# Recognizing the C-terminal region of VapC with a three-helix minibinder

A lysine in a loop of the target stands out at this site, because it offers a binder both a long side chain to lie against and a backbone open to hydrogen bonding. The target is the tRNA(fMet)-specific endonuclease VapC from an unclassified Candidatus Bathyarchaeota archaeon, and the binder has 65 residues. Every structure and effect described here comes from computational prediction, with nothing measured in a laboratory.

Target sequence: MRIALDTNVIVSHLKDDEFAEGTRSFLKWAKATKQSLLISEIVYSELYAGIELSADPRLEERRVQRFLAVNRIEVRLHGSLDVAKRSGRIYANYLTEVGAARERILPDFLVGAHAEIYGEVLATWNPKDFVKYLKVPVLTPTQITQRYSFKSEEP

Starting binder sequence: SAYERFAELRLRAVARIREGRATEEDLEEFLRRLREFERELGPEYGPQFASLRRILREALARARS

Predicted structure:
């Protein structure tokens, strides 16, 4: 299946944080089962912000690019206005729902819209940021890895 | 969790349809289970329910034609 990744999935590996082991198990499973992993240009931009803020941007860029290549993560370009239009609609729904209490900004909804158009599921360590706005499932890497028998089973 | 079971149903249904292996009986069962999840989870996941219902109804129409 086509699995879109949120930035925090990649960053958990790069920073070796408390989610890193779950991310690495997911990536190993995805490679072994030949799943298609993809990220938005927005995620790619966020990774480059992290590269530029690192102690050694050249070394960190090589590290990030090697990680993307080894794990077969495609940077799937938006390619048309469809992601932009859909993200605006999701954002309007969010703003209508929360009004003055809004804490989210448009980049999150671009990542979500991209996942809807190019993916079948969004992988993130923060599912509650997306789960009620998107048309596709939103799961943690661990939840996806645990559900690897989706094919061939009865309804 | 109930959401995780719903997400599994969605991913299984989409995979079976994409592979051309979803029978009319399968699609009717998926729709029945979708209605059960809608009752259990409530309206919070409405966009995902509507999306899956559309996918299943379109596939069912194709299977019946």
């Amino acid at each position: 299946m086509r699995i879109a990744l949120d930035t925090n999935v990649i960053v958990s590996h790069l920073k070796d944080d408390e989610f890193a082991e779950g991310t690495r198990s997911f990536l190993k499973w995805a490679k072994a089962t030949k799943q298609s992993l993809l990220i938005s240009e927005i995620v790619y931009s966020e990774l480059y912000a992290g590269i530029e803020l690192s102690a050694d941007p050249r070394l960190e860029e090589r590290r990030v690019q090697r990680f993307l290549a080894v794990n077969r993560i495609e940077v799937r370009l938006h390619g048309s206005l469809d992601v932009a239009k859909r993200s605006g609609r999701i954002y309007a729904n969010y703003l209508t729902e929360v009004g003055a209490a809004r804490e989210r900004i448009l980049p999150d909804f671009l990542v979500g819209a991209h996942a809807e158009i190019y993916g079948e599921v969004l992988a993130t360590w923060n599912p509650k940021d997306f789960v009620k706005y998107l048309k596709v499932p939103v799961l943690t890497p661990t939840q996806i890895t645990q559900r690897y028998s989706f094919k061939s089973e009865e309804p | 969790s109930a959401y995780e079971r719903f997400a599994e149903l969605r991913l299984r249904a989409v995979a079976r349809i994409r592979e051309g292996r979803a029978t009319e009986e399968d699609l009717e069962e998926f729709l029945r289970r979708l209605r059960e999840f809608e009752r259990e989870l409530g309206p919070e996941y409405g966009p995902q329910f509507a999306s899956l219902r559309r996918i299943l109804r379109e596939a069912l129409a194709r299977a019946r034609s």

In the starting model, the binder's Arg10 and Ser51 hydrogen-bond to the backbone of that lysine, Lys135. Binder helix 1 crosses target Pro137 and Leu139, helix 3 follows the loop around Lys135, and helix 2 meets Pro155 at the end of the target's tail. Each variant is compared with the parent sequence, meaning the best design up to that point, and all mutations are in the binder.

## The binder's loops and the target's tail

The first variant, Arg21→Ile/Glu44→Asp, alters both binder loops. Arg21 hydrogen-bonds to target Ser152, while Glu44 rests against target Lys132. The pair is predicted to diminish binding sharply and is not kept. Ile21 finds no lasting partner, whereas Asp44 still reaches Lys132. The lost hydrogen bond or the shorter acidic side chain could be responsible.

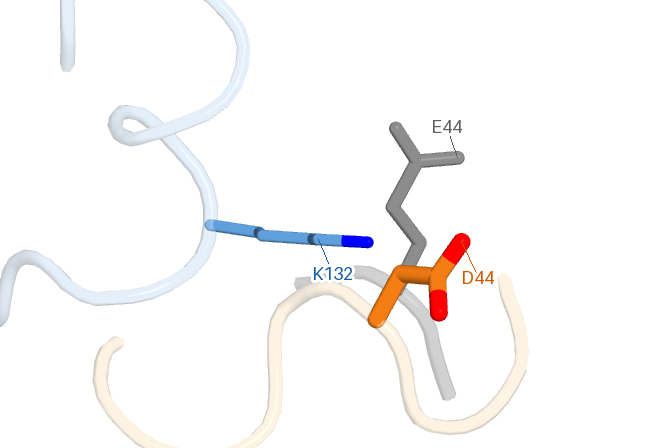
Glu44→Asp beside target Lys132, with the old side chain in gray, the new one in orange and the target in blue. Each close-up shows one of several predicted models, with close polar atoms joined by dashes; the text counts only contacts that most of the models share.

Arg12→Tyr/Arg16→Met replaces two arginines on helix 1. Arg12 only grazes the target's tail, but Arg16 lies along Ser152 to Glu154 and hydrogen-bonds to the backbone of Ser152 and Glu153. The change is predicted to be neutral, so the parent sequence stands. Neither new residue holds a contact, binder Leu11 shifts from target Phe150 to Tyr148, and binder Glu29 and Phe30 leave Pro155. The arginines' hold on the tail therefore seems dispensable.

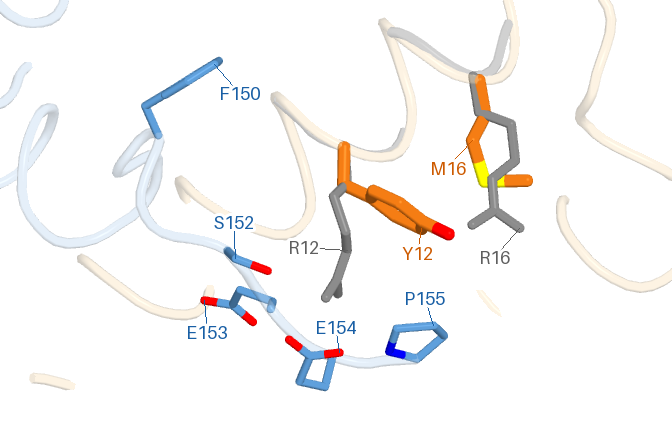
Arg12→Tyr and Arg16→Met with target Phe150 and Ser152 to Pro155.

In Glu19→Arg/Tyr45→Ser, the helix 1 glutamate has no stable partner on the target, while the loop tyrosine leans on target Val131. The predicted effect is strongly negative, and the variant is dropped. The binder can no longer be placed reliably, so its contacts are unknown. Removing an aromatic ring from the valine is a plausible cause, though the charge reversal may contribute.

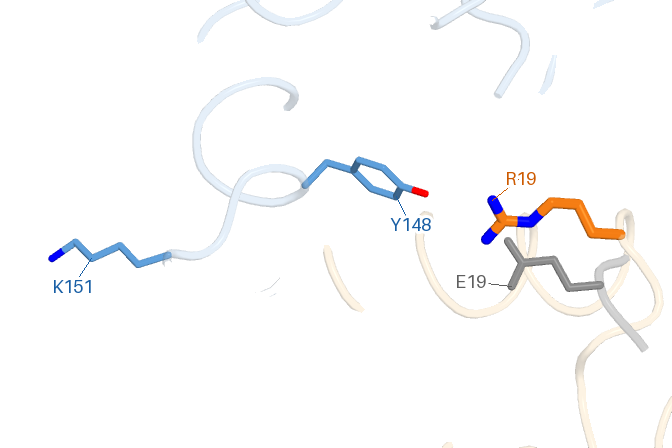
Glu19→Arg with target Tyr148 and Lys151.

Glu19→Ser/Arg33→Met changes the same glutamate along with a helix 2 arginine that touches target Pro155. Predicted binding is essentially unchanged, and neither mutation is retained. Ser19 and Met33 make no persistent contact, and binder Arg16 loses its hydrogen bonds to the tail, again suggesting that those bonds add little.

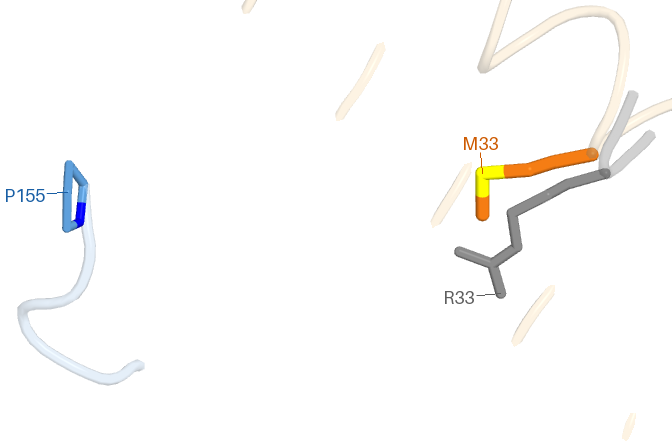
Arg33→Met with target Pro155.

Arg16→Trp/Phe49→Tyr replaces the arginine on the tail and a helix 3 phenylalanine that does not engage the target. This variant is predicted to boost binding and becomes the parent sequence. Trp16 lies against target Glu153, Glu154 and Pro155, while Tyr49 stays out of the interface. Binder Asp26 gains contact with Pro155 as Arg33 loses it, and Leu11 trades target Phe150 for Tyr148. A broad indole ring suits a proline surface, which may explain the gain, although a structural contribution from Tyr49 cannot be excluded.

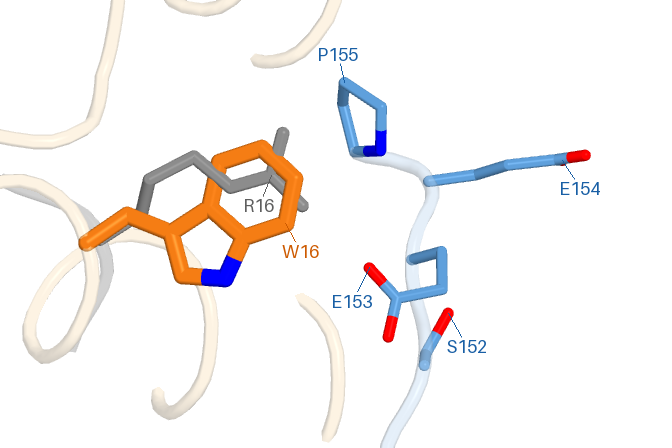
Arg16→Trp with target Ser152, Glu153, Glu154 and Pro155.

## The target surface around Lys135 and Pro137

Arg10→Tyr/Pro47→Asn involves two neighbors of target Lys135. Arg10, on helix 1, bonds to its backbone and covers Pro137, while Pro47, on helix 3, sits against the lysine. The combination is computed to be favorable, and both mutations join the parent sequence. Tyr10 preserves the arginine's contacts. Asn47 still touches Lys135 and adds hydrogen bonds to the backbone of target Lys132 and Tyr133, and binder Ser51 regains the bond to Lys135 seen in the starting model. Aromatic packing on Pro137 and a closer fit to the loop may both help, but their shares cannot be separated.

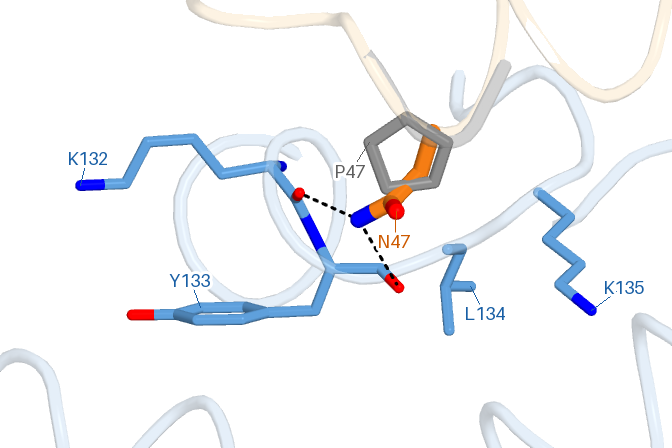
Pro47→Asn with target Lys132, Tyr133, Leu134 and Lys135.

Leu11→Phe/Trp16→Arg enlarges a helix 1 leucine nestled among target Met1, Val121 and Pro137, and removes the tryptophan from the tail. It is predicted to be deleterious and is set aside. Phe11 keeps the leucine's partners and adds Leu139, but binder Glu4 loses its hydrogen bond to target Gln143. Arg16 engages only Ser152, and binder Asp26 and Arg33 release Pro155. Either crowding by the phenyl ring or poorer coverage of the tail could account for the decline.

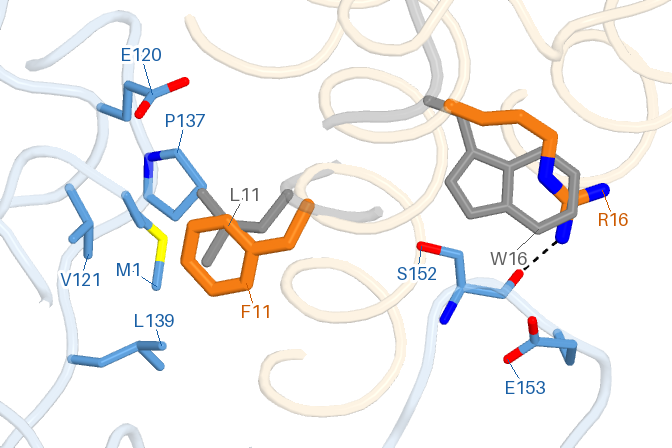
Leu11→Phe and Trp16→Arg with target residues including Met1, Val121, Pro137, Leu139 and Ser152.

Glu29→Ile/Asn47→Leu makes two polar positions hydrophobic. Glu29, on helix 2, touches target Pro155, and Asn47 bonds to the backbone of target Lys132 and Tyr133. The predicted effect is negligible, leaving the parent sequence in place. Ile29 still meets Pro155, and Leu47 lies against Tyr133, Leu134 and Lys135. Nonpolar packing may be able to substitute for hydrogen bonding at this loop.

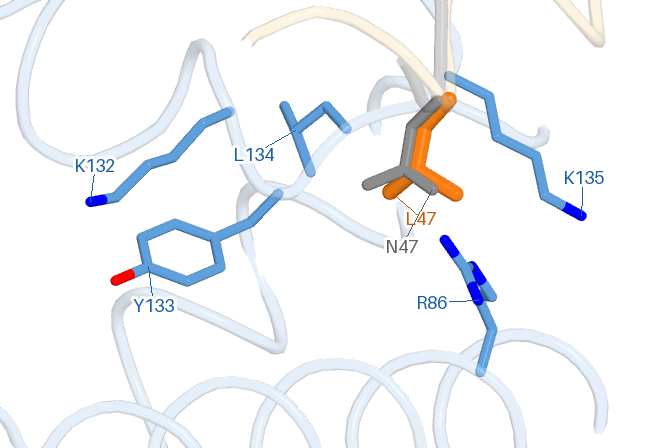
Asn47→Leu with target Arg86 and Lys132 to Lys135.

Leu9→Gln/Asn47→Leu pairs the same replacement of the loop-bound asparagine with a change to a helix 1 leucine that merely brushes target Pro155. This is computed to be highly unfavorable and is not adopted. Leu47 packs as before, Gln9 has no regular contact, and binder Trp16, Asp26 and Glu29 all lose Pro155. Because Leu47 is tolerated in the previous variant, suspicion falls on Gln9. Leu9 may support the helix arrangement that receives the tail.

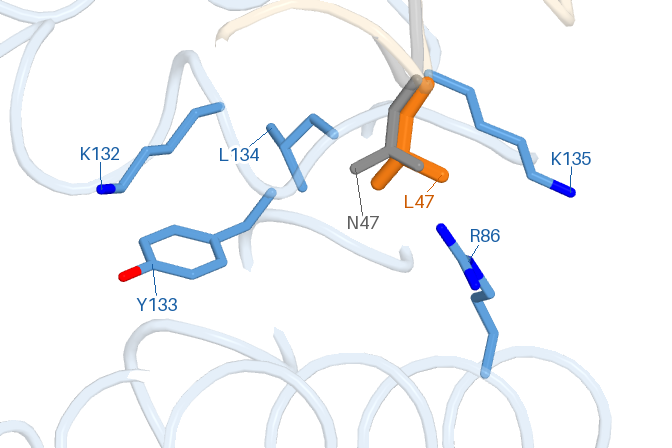
Asn47→Leu in this variant, shown with target Arg86, Lys132, Tyr133, Leu134 and Lys135.

## The rim at target Val131 and Lys132

In Arg18→Tyr/Tyr45→Phe, the helix 1 arginine forms a salt bridge with target Glu120, and the tyrosine contacts target Val131. The mutations are predicted to diminish binding greatly, and both are discarded. Tyr18 has no consistent partner, Phe45 remains on Val131, and binder Tyr3 slips off target Leu139. The broken salt bridge is the most visible explanation, but the missing hydroxyl at position 45 may also matter.

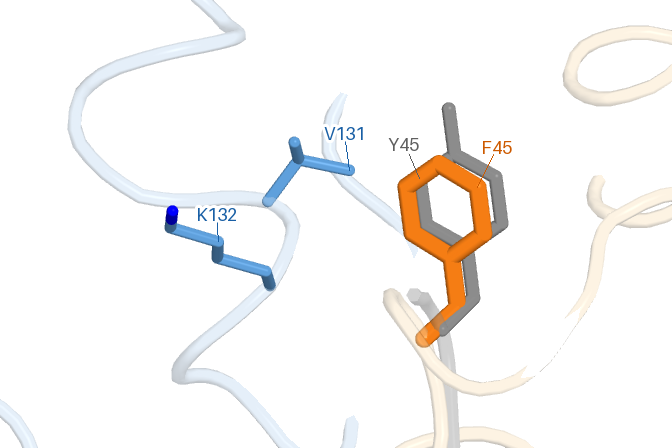
Tyr45→Phe with target Val131 and Lys132.

Leu9→Asn/Glu44→Ile replaces the leucine at the fringe of target Pro155 and the glutamate beside target Lys132. The predicted effect is large and negative, so the parent sequence is unchanged. No dependable arrangement of the complex emerges. A polar residue at position 9 may unsettle the helices, and isoleucine cannot complement the lysine's charge.

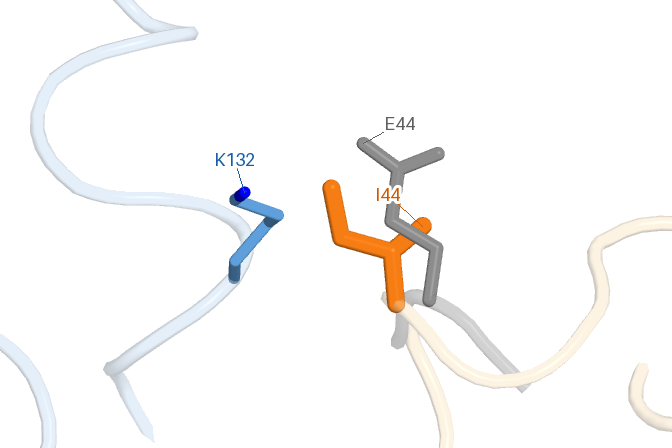
Glu44→Ile beside target Lys132, with the variant superimposed on the parent's pose.

Phe30→Tyr/Glu44→Trp adds a hydroxyl to a helix 2 ring that touches target Pro155 and puts a bulky aromatic in place of the glutamate at target Lys132. Predicted to be severely deleterious, it goes no further. Trp44 still contacts Lys132, but Tyr30 disengages, binder Trp16 loses Glu154 and Pro155, and Asp26 also loses Pro155. The hydroxyl may disturb the tail's seat, with the lost charge at position 44 a possible further cost.

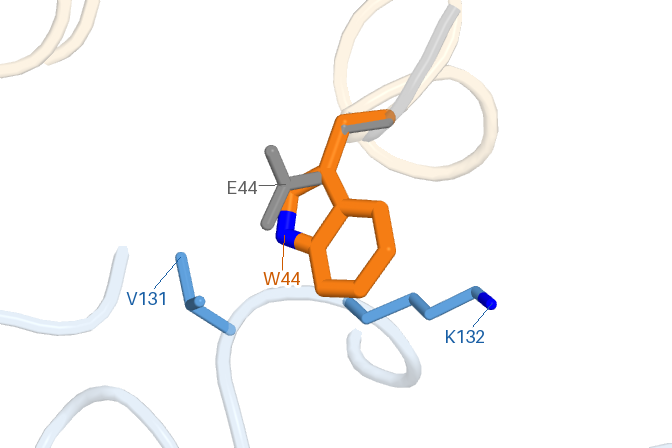
Glu44→Trp with target Val131 and Lys132.

## Binder helix 1 and its flanking contacts

Tyr10→His/Trp16→Arg changes the tyrosine that spans target Lys135 and Pro137, together with the tryptophan on Glu153 to Pro155. The result is computed to be unfavorable, and the parent sequence keeps both residues. His10 touches Pro137 without bonding to Lys135, Arg16 bonds to the Ser152 backbone, and binder Asp26 leaves Pro155. Histidine may be too short to reach the lysine's backbone. Both variants that restore Arg16 fare worse, which is consistent with a preference for tryptophan, though neither isolates it.

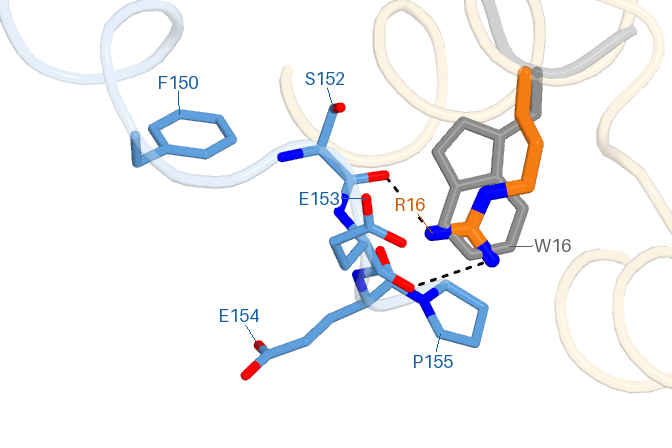
Trp16→Arg with target Phe150 and Ser152 to Pro155.

Leu11→Lys/Arg21→Ile alters the leucine on target Met1, Val121 and Pro137, and a loop arginine that now only skims target Lys151 to Glu153. The pair is predicted to diminish binding steeply and is rejected. The binder's position becomes too uncertain to assign contacts. Burying a charge in a hydrophobic patch is probably costly, although Ile21 also appears in the unfavorable first variant.

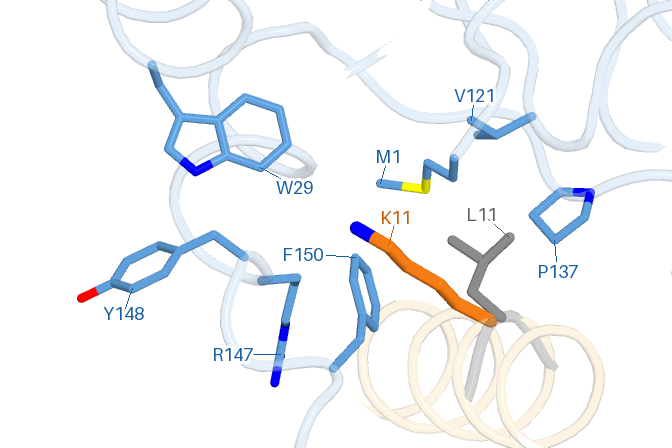
Leu11→Lys overlaid on the parent's pose, with target residues including Met1, Trp29, Val121 and Pro137.

Tyr3→Lys/Tyr45→Phe replaces two tyrosines that meet target Val131. Tyr3, early in helix 1, also touches Leu139 and hydrogen-bonds to the backbone of Val138. The variant is computed to be very unfavorable and is not carried forward. It yields no trustworthy model of the complex. Lysine presumably cannot reproduce the combination of ring and hydroxyl at position 3, but Phe45 may share the blame.

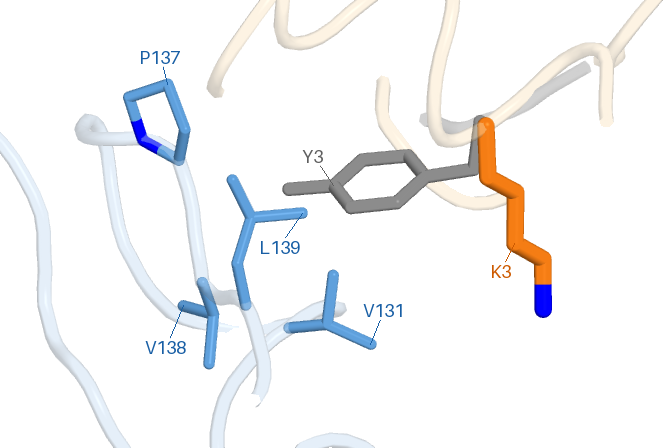
Tyr3→Lys placed on the parent's pose, with target Val131, Pro137, Val138 and Leu139.

Asp26→Phe/Tyr45→Ser enlarges a helix 2 residue that touches target Pro155 and shrinks the tyrosine on target Val131. The predicted effect is strongly negative, and the parent sequence holds. With the binding mode unresolved, contacts cannot explain the result. Every variant lacking Tyr45 fares far worse, which suggests that it matters, although each carries a second mutation.

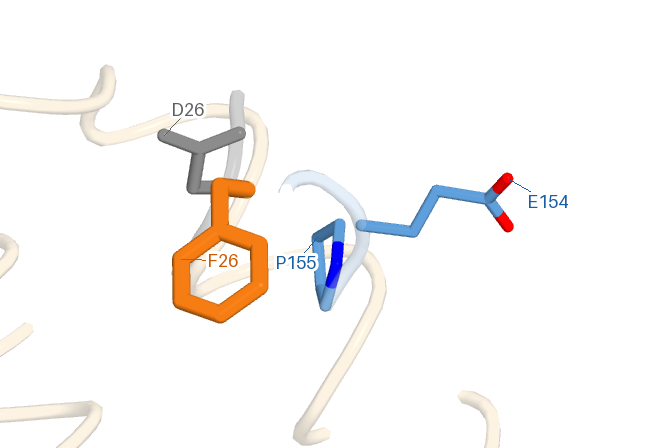
Asp26→Phe mapped onto the parent's pose, with target Glu154 and Pro155.

## The interface as a whole

The best design carries Arg10→Tyr/Arg16→Trp/Pro47→Asn/Phe49→Tyr. Together these mutations are predicted to boost binding greatly over the starting design, and the interface is modelled with confidence.

Final binder sequence: SAYERFAELYLRAVAWIREGRATEEDLEEFLRRLREFERELGPEYGNQYASLRRILREALARARS

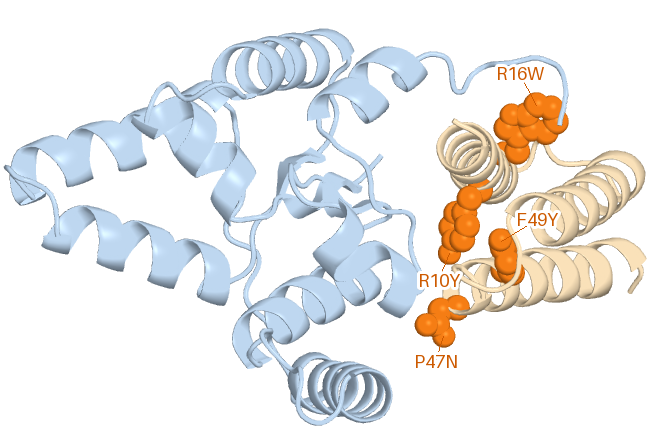
The final complex, with the target in pale blue, the binder in pale orange and the side chains that differ from the start as orange spheres.

The predictions favor a binder helix that lays nonpolar side chains, here Ala7 and Leu11, on the patch around target Pro137. Tyrosines at binder positions 3 and 10 flank them, combining ring packing with hydrogen bonds to the target backbone. Around this center, binder Arg18 pairs with target Glu120, while Glu8 and Glu4, neither of them varied, meet Arg147 and Gln143.

Along the target's Lys135 loop, the favored design uses the polar side chains of Asn47, Gln48 and Ser51 to bond to the backbone, though leucine appears tolerable at position 47. Binder Glu44 and Tyr45 cover the neighboring rim. At the tail, the predictions lean toward aromatic packing on Pro155, supplied by binder Trp16 and Phe30, over hydrogen bonds from arginine.

Because the mutations come in pairs, the cautions are inferences. The predictions argue against polar residues at binder position 9, charge or extra bulk at position 11, and replacement of Tyr3, Arg18, Arg21, Phe30, Glu44 or Tyr45.